Designing a minibinder for the flagellar secretion chaperone FliS

Target, bacterial FliS: MNAYTKNARAAYVKKDLENLSREEIVVKLYEALRIRLQAAIEEINDGNIARKAEHLSRGLAIVLELQASLDMEQGGEIAVNLNSLYNYLVSDLVTANLKNDTQKIVEALKVVEPLLEAWTEIARGKKSEARPEGENVEYVASSSQPDLTAINY

Starting binder: QMSLSDMLSKFRRQVAEDGIEALAAAISFFSPPRREARRRRDDDDDDDDARRARRRARERWLDRVAELEE

Computed backbone of the complex, before any changes:
């Protein structure tokens, strides 16, 4: 893939992003991050260290972009807490990349999932803030398989 | 020093209590400096400058995000 083809692809992706709200773009970043972390686990397990390094480097770049996007003036305490979580993710992923440590990547996914869940709720314009997670209890959703199983890989 | 579990619990509580507005406010694309917007002569000129600055900041942000999605 030459530089000409890469520039054309980047322009195409940017056009799709232009139609999204700010919150939807943040969700896209978290989804891309999750995919990169899951892929890195698989590449370590398969012995593909160069491909793992590519996935973790891209994942790290996504975390840094999210951190740079924080508004510490308007975001108050939640922005401070998010910044601390992003610092954790950066340290964790750097260590995972250095040591090929899938447990560090699993720990990172445990942070990414609730963040992605919260941003997804906002992007959908939902009413979940009035209902704690426990109140959203249906009967056991035994036949439903949410994306929670993706961590197992 | 807060543990990872404490940080996540605090995050979930913050979202549950006032989180929609606070979480949305925590993410921002570039905003123009307020000092440039405080000219006293004509508010229409200040609004146009701020609008152009936000468009440029959004464009730069979209460029970065598009590269990360690659």
């Amino acid at each position: 893939m030459n530089a000409y083809t890469k520039n054309a692809r980047a322009a195409y992706v940017k056009k799709d992003l232009e139609n999204l709200s700010r919150e939807e773009i943040v969700v896209k970043l978290y989804e891309a991050l999750r995919i990169r972390l899951q892929a890195a686990i698989e590449e370590i397990n398969d012995g593909n260290i160069a491909r793992k390094a590519e996935h973790l480097s891209r994942g790290l770049a996504i975390v840094l972009e999210l951190q740079a996007s924080l508004d510490m003036e308007q975001g108050g305490e939640i922005a401070v807490n998010l910044n601390s979580l992003y610092n954790y993710l950066v340290s964790d992923l750097v260590t995972a990349n250095l040591k090929n440590d899938t447990q560090k990547i699993v720990e990172a996914l445990k942070v990414v999932e609730p963040l992605l869940e919260a941003w997804t709720e906002i992007a959908r314009g939902k009413k979940s803030e009035a209902r704690p997670e426990g109140e959203n209890v249906e009967y056991v959703a035994s036949s439903s398989q949410p994306d929670l199983t993706a961590i197992n890989y | 020093q807060m543990s990872l579990s404490d940080m996540l619990s605090k995050f979930r509580r913050q979202v549950a209590e006032d989180g929609i507005e606070a979480l949305a406010a925590a993410i921002s694309f570039f905003s123009p400096p307020r000092r440039e917007a405080r000219r006293r002569r004509d508010d229409d000129d200040d609004d146009d400058d701020a609008r152009r600055a936000r468009r440029r900041a959004r464009e730069r942000w979209l460029d970065r995000v598009a590269e990360l999605e690659e």

Nothing here was measured in the laboratory: all structures and binding effects are computed predictions.

1. The starting binder, our first running best, has no reliable modelled position on the target, so its loop residue S28 has no known partners. If only gains in predicted binding count, does S28→T qualify? Result: It doesn't; predicted binding is flat. The mutant cannot be placed reliably either, so an extra methyl group here seems to settle nothing.

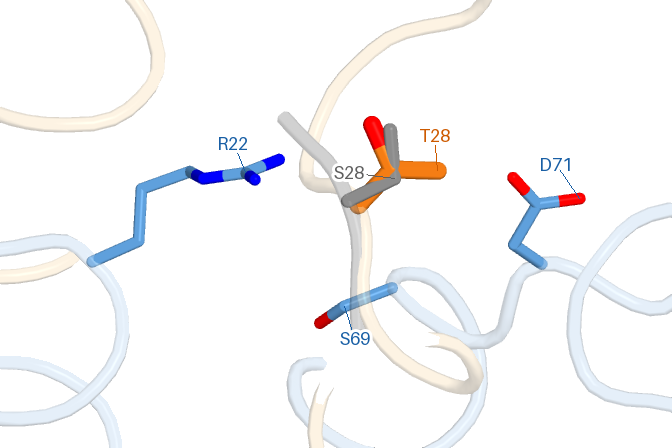
S28→T near target R22, S69 and D71, with the old side chain gray, the new one orange and target residues blue. These views use one predicted model apiece and draw its polar contacts as dashes; some don't hold up in repeat predictions, and the text doesn't count them.

2. Binder L4, early in helix 1, likewise has no trustworthy contacts. What is your verdict on L4→W: tighter, looser or the same? Result: About the same, by prediction. The tryptophan lies against target Y88, K110 and V111, but these contacts bring no clear benefit, and the starting design stays.

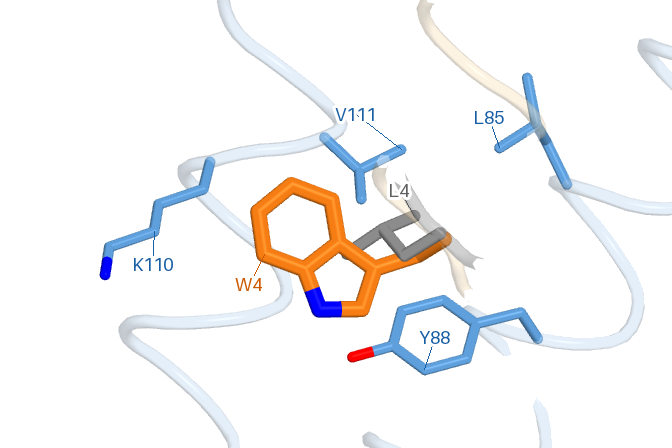
L4→W with target L85, Y88, K110 and V111.

3. Take the same unplaced leucine. Would L4→P leave binding unaffected? Result: No, predicted binding rises, and this mutant becomes the running best. The proline rests on target Y88. A helix can accommodate proline in its first turn, and a compact side chain may let this end settle against the target.

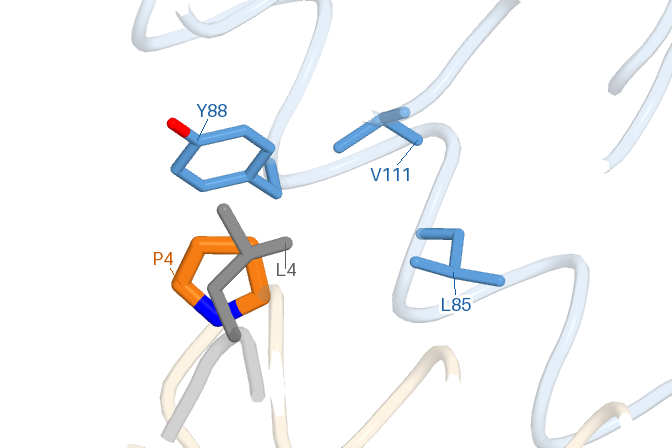
L4→P with target L85, Y88 and V111.

4. Binder F11, in helix 1, sits among target I78, L82, L115 and A118. Does F11→Y reduce affinity? Result: Yes, predicted affinity decreases, and the binder no longer docks convincingly. Tyrosine adds only a hydroxyl, but this nonpolar pocket probably offers it neither room nor a hydrogen-bond partner.

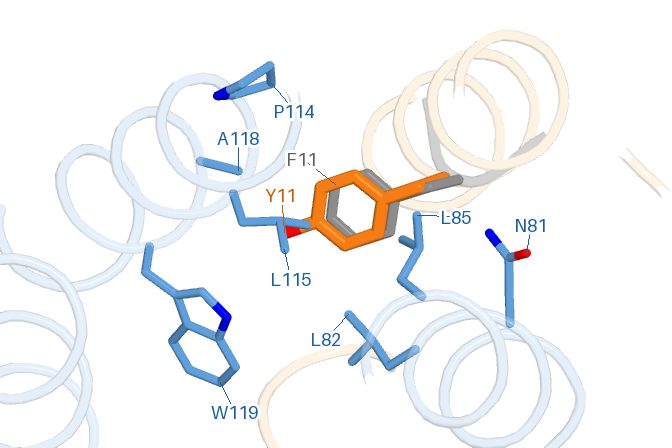
F11→Y with nearby target residues, including L82, L115 and A118.

5. Binder F29, in a loop, only grazes target S69. Does F29→D earn a place by improving binding? Result: It does; predicted binding goes up, making this the running best. The aspartate just brushes target R22, and the whole binder shifts. Binder A24 and R58 gain hydrogen bonds to target R22 and the L20 backbone, and binder R60 meets target E65. Binder W61 and R64 lose their bonds to E65, and binder V65 leaves target I25. The benefit may come from this rearrangement, or from replacing an underused greasy ring with a group that suits water.

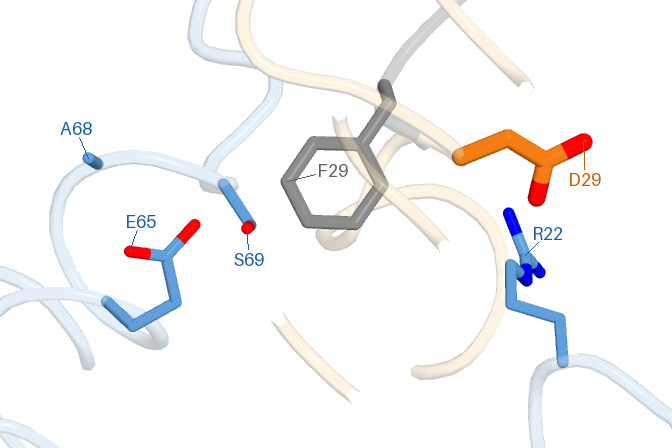
F29→D with target R22, E65, A68 and S69.

6. Binder P4 leans on target Y88. With P4→A, is binding tighter, looser or the same? Result: The same, as modelled, so proline stays. Alanine also reaches Y88, although binder S28 loses a hydrogen bond to the target S69 backbone and binder A66 leaves target A10. Since both small residues serve, while leucine and tryptophan did less well, size probably matters more than the proline ring.

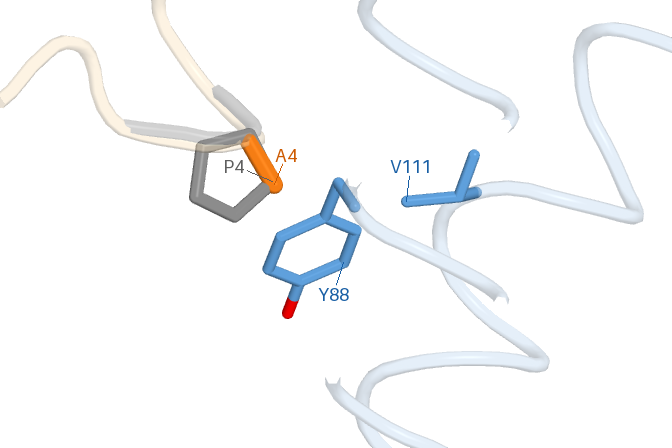
P4→A with target Y88 and V111.

7. Binder A66, in helix 3, nestles against target A10, V13 and K14. Is it true that A66→R makes no difference? Result: No, predicted binding drops. Arginine gives up those contacts and only skims target L17. Binder F30 gains contact with target R22, but binder E59 and D63 lose their salt bridges to target K14. A long, positive side chain probably fits poorly in this close approach beside a lysine.

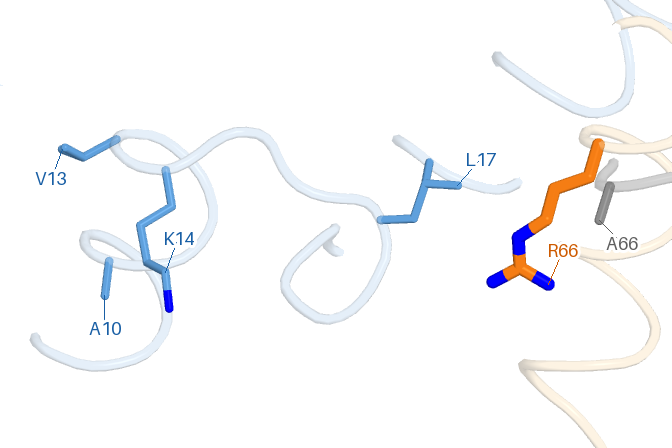
A66→R with target A10, V13, K14 and L17.

8. Binder L68, near the end of helix 3, touches target A32, I35 and R36. Does L68→N lower affinity? Result: Yes, computed affinity falls. Asparagine keeps A32 and hydrogen-bonds to R36, but loses I35. Binder E67 also loses its backbone bond to R36, and binder E70 its salt bridge to target R58. The new polar contact apparently cannot repay the lost nonpolar surface.

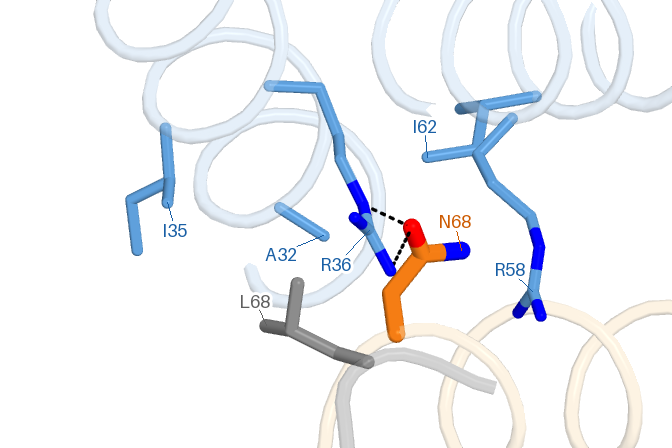
L68→N with target A32, I35, R36, R58 and I62.

9. Return to binder A66, beside target A10, V13 and K14. Does A66→Y qualify as an improvement? Result: It doesn't; predicted binding goes down. Tyrosine retains V13 and K14, but binder E59 loses its salt bridge to K14, and binder L62 leaves target K14 and I25. With a neutral and a charged replacement both faring worse, bulk is the likely shared problem.

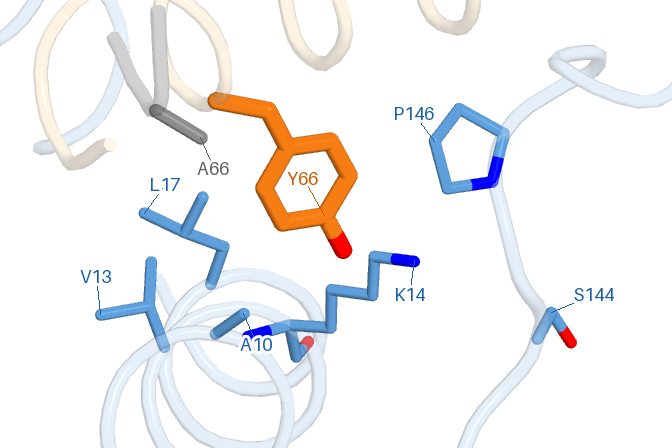
A66→Y with nearby target residues, including A10, V13, K14 and L17.

10. Binder M7, in helix 1, lies along target S84, L85 and Y88, and its backbone hydrogen-bonds to target N81. Tighter, looser or the same for M7→L? Result: The same, in the prediction, and methionine stays. Leucine keeps all these partners except Y88, while binder A66 slips off target A10 and K14. A similarly sized hydrophobic residue seems an adequate substitute.

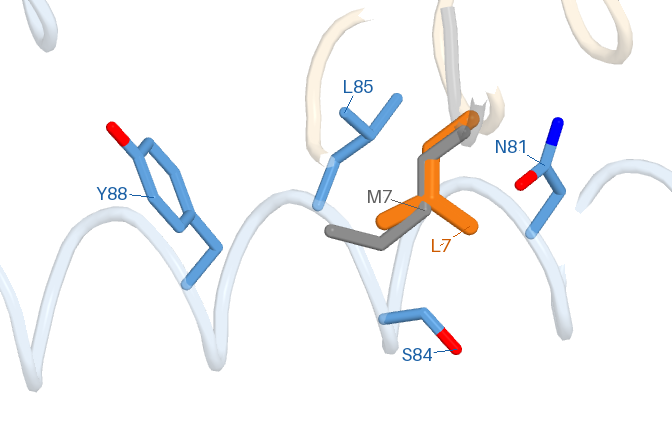
M7→L with target N81, S84, L85 and Y88.

11. Binder A24, in helix 2, hydrogen-bonds through its backbone to target R22. Would binding be indifferent to A24→M? Result: Yes, it is predicted to be essentially unaffected, and alanine stays. Methionine keeps that bond and also reaches target E23, I122 and K126. These extra contacts may be too exposed to pay for restraining a flexible side chain.

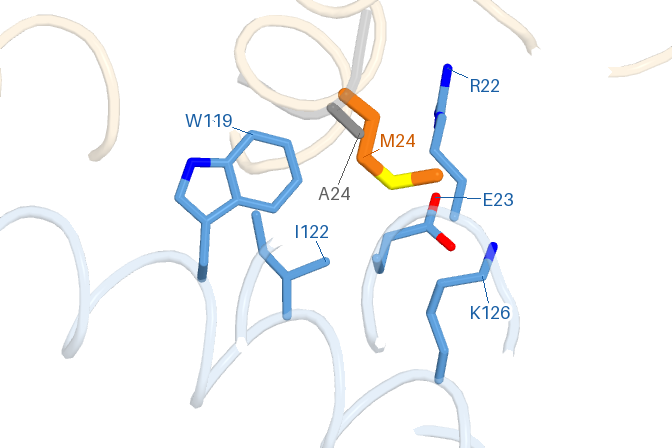
A24→M with target R22, E23, W119, I122 and K126.

12. Binder I20, also in helix 2, touches target I122. Does I20→V cost affinity? Result: No, predicted affinity holds steady, leaving the running best unchanged. Valine still meets I122, and binder A24 now does too. The missing carbon appears dispensable.

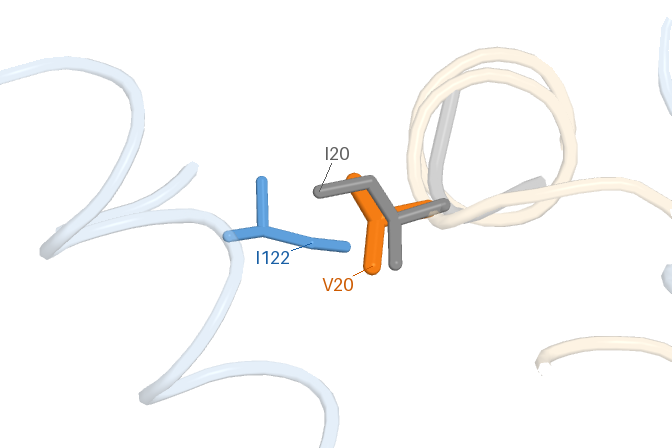
I20→V with target I122.

13. Binder L8, in helix 1, fits against target L85, V111 and P114. If only stronger binding will do, does L8→Q pass? Result: It doesn't; predicted binding falls sharply. Glutamine retains only P114. Binder R12 leaves P114, binder Q14 loses a hydrogen bond to the target E77 backbone, and binder A66 leaves target A10. A polar amide on this hydrophobic patch probably unsettles the helix well beyond its own position.

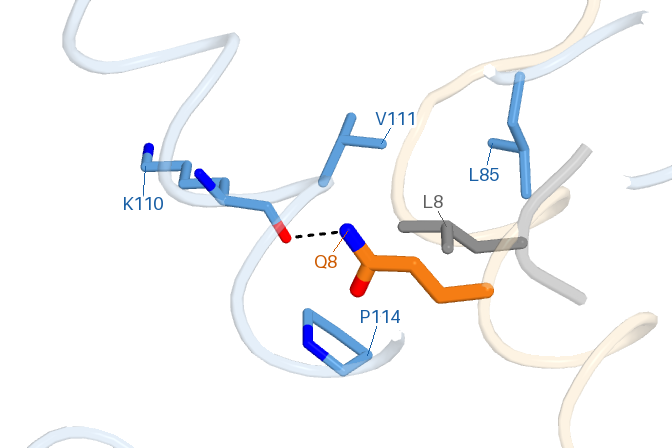
L8→Q with target L85, K110, V111 and P114.

14. Consider binder L68 again, against target A32, I35 and R36. What is the verdict on L68→A: tighter, looser or the same? Result: Looser, as computed. Alanine reaches only A32. As with asparagine, binder F30 gains target R22 and binder E70 loses its salt bridge to target R58. Together the two mutants suggest that being nonpolar is not enough, and that leucine's reach matters.

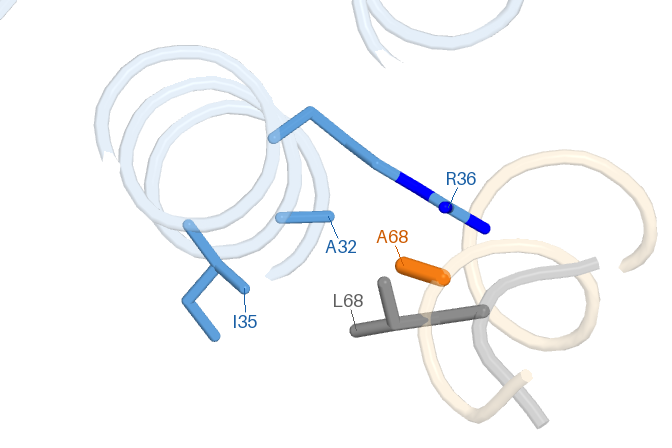
L68→A with target A32, I35 and R36.

15. Binder R12, in helix 1, rests against target P114. Is it true that R12→Y leaves binding unaffected? Result: No, predicted binding drops steeply. Tyrosine keeps P114 and adds Y153, the target's last residue. The contacts do not explain so large a loss.

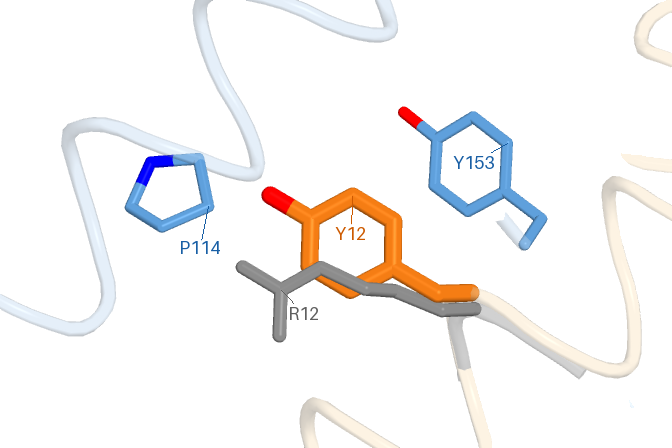
R12→Y with target P114 and Y153.

16. Binder E69, in helix 3, touches target V13 and hydrogen-bonds through its backbone to target R9. Does E69→L reduce affinity? Result: No, predicted affinity increases greatly, and this mutant becomes the running best. Leucine trades those partners for target L17, K28 and L29. Binder L8 gains target L115, and binder I27 gains target E23 and V26. Binder R60 lets go of target E65, and binder S28 loses a bond to the target S69 backbone. Leucine can likely bury itself among two leucines and a lysine's hydrocarbon stem, where a charged glutamate would be costly to strip of water.

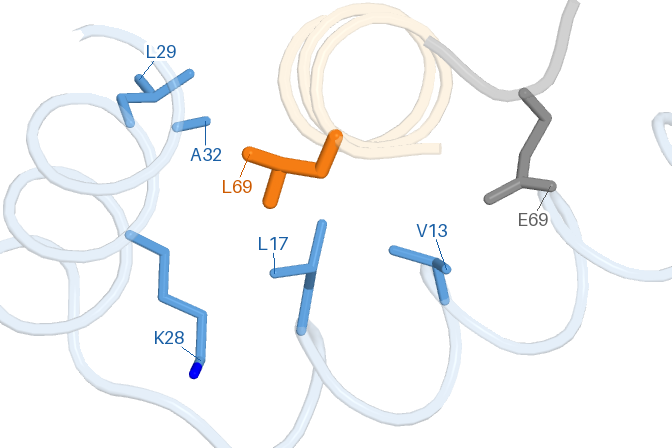
E69→L with target V13, L17, K28, L29 and A32, the old binder laid onto the new pose.

17. Binder I27, in a loop, contacts target R22, E23, V26 and W119, with a backbone hydrogen bond to R22. Does I27→T make the cut as an improvement? Result: It doesn't; predicted binding is flat. Threonine keeps the bond and still touches R22 and W119, which may be the contacts that matter. Losing E23 and V26, along with binder L8's contact with target L115, has little apparent cost.

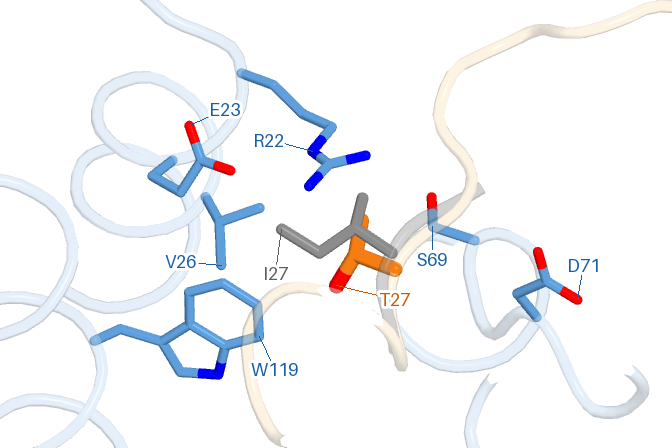
I27→T with nearby target residues, including R22, E23, V26 and W119.

18. Binder L23, in helix 2, sits against target A118 and W119. Tighter, looser or the same with L23→Y? Result: Looser, by prediction. Tyrosine keeps W119 and reaches target I78 and I122, but leaves A118, while binder L8 loses target L85. The larger ring may pry neighbouring helix 1 out of place.

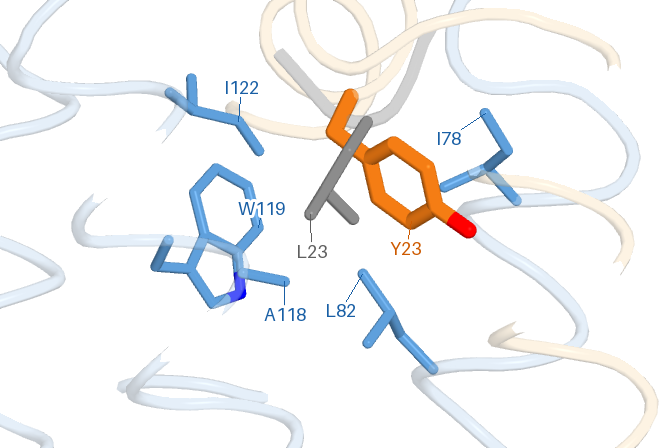
L23→Y with target I78, L82, A118, W119 and I122.

The best design overall carries L4→P + F29→D + E69→L. It has a confidently modelled interface and is predicted to bind far better than the start.

Final binder: QMSPSDMLSKFRRQVAEDGIEALAAAISDFSPPRREARRRRDDDDDDDDARRARRRARERWLDRVAELLE

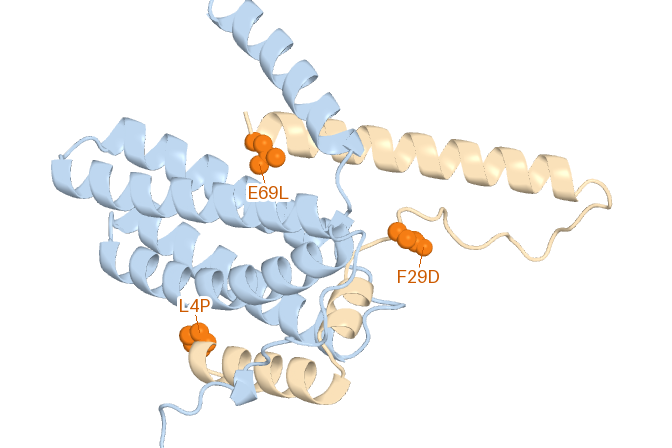
The final complex, with the target pale blue, the binder pale orange and side chains that differ from the start as orange spheres.

So what does FliS want from a binder? The predictions favor well-fitted hydrophobic side chains in two regions. In the first, binder L8 covers target L85, V111, P114 and L115, binder F11 meets target L82, L115 and A118, and binder L23 lies against target A118 and W119. A small residue suits binder position 4 beside target Y88, and methionine or leucine serves at 7. Arginine is preferred to tyrosine at 12, for reasons that remain unclear.

In the second region, the predictions favor leucine at binder position 69, against target L17, K28 and L29. Leucine is also preferred at 68, though it was tested before it moved to its final place by target L29, A61, I62 and E65. Alanine at binder position 66 stays close to target V13 and K14, with binder E59 and D63 forming salt bridges to that lysine. In the loop, aspartate is favored over phenylalanine at 29, despite ending up near the like charge of target D71. Binder positions 20, 24 and 27 tolerated the substitutions tried.

The predictions argue against polar groups at binder positions 8, 11, 68 and 69, extra bulk at 23 and 66, and shortening 68. More contacts alone are no promise of better predicted binding; the size and chemistry of each side chain need to match its site.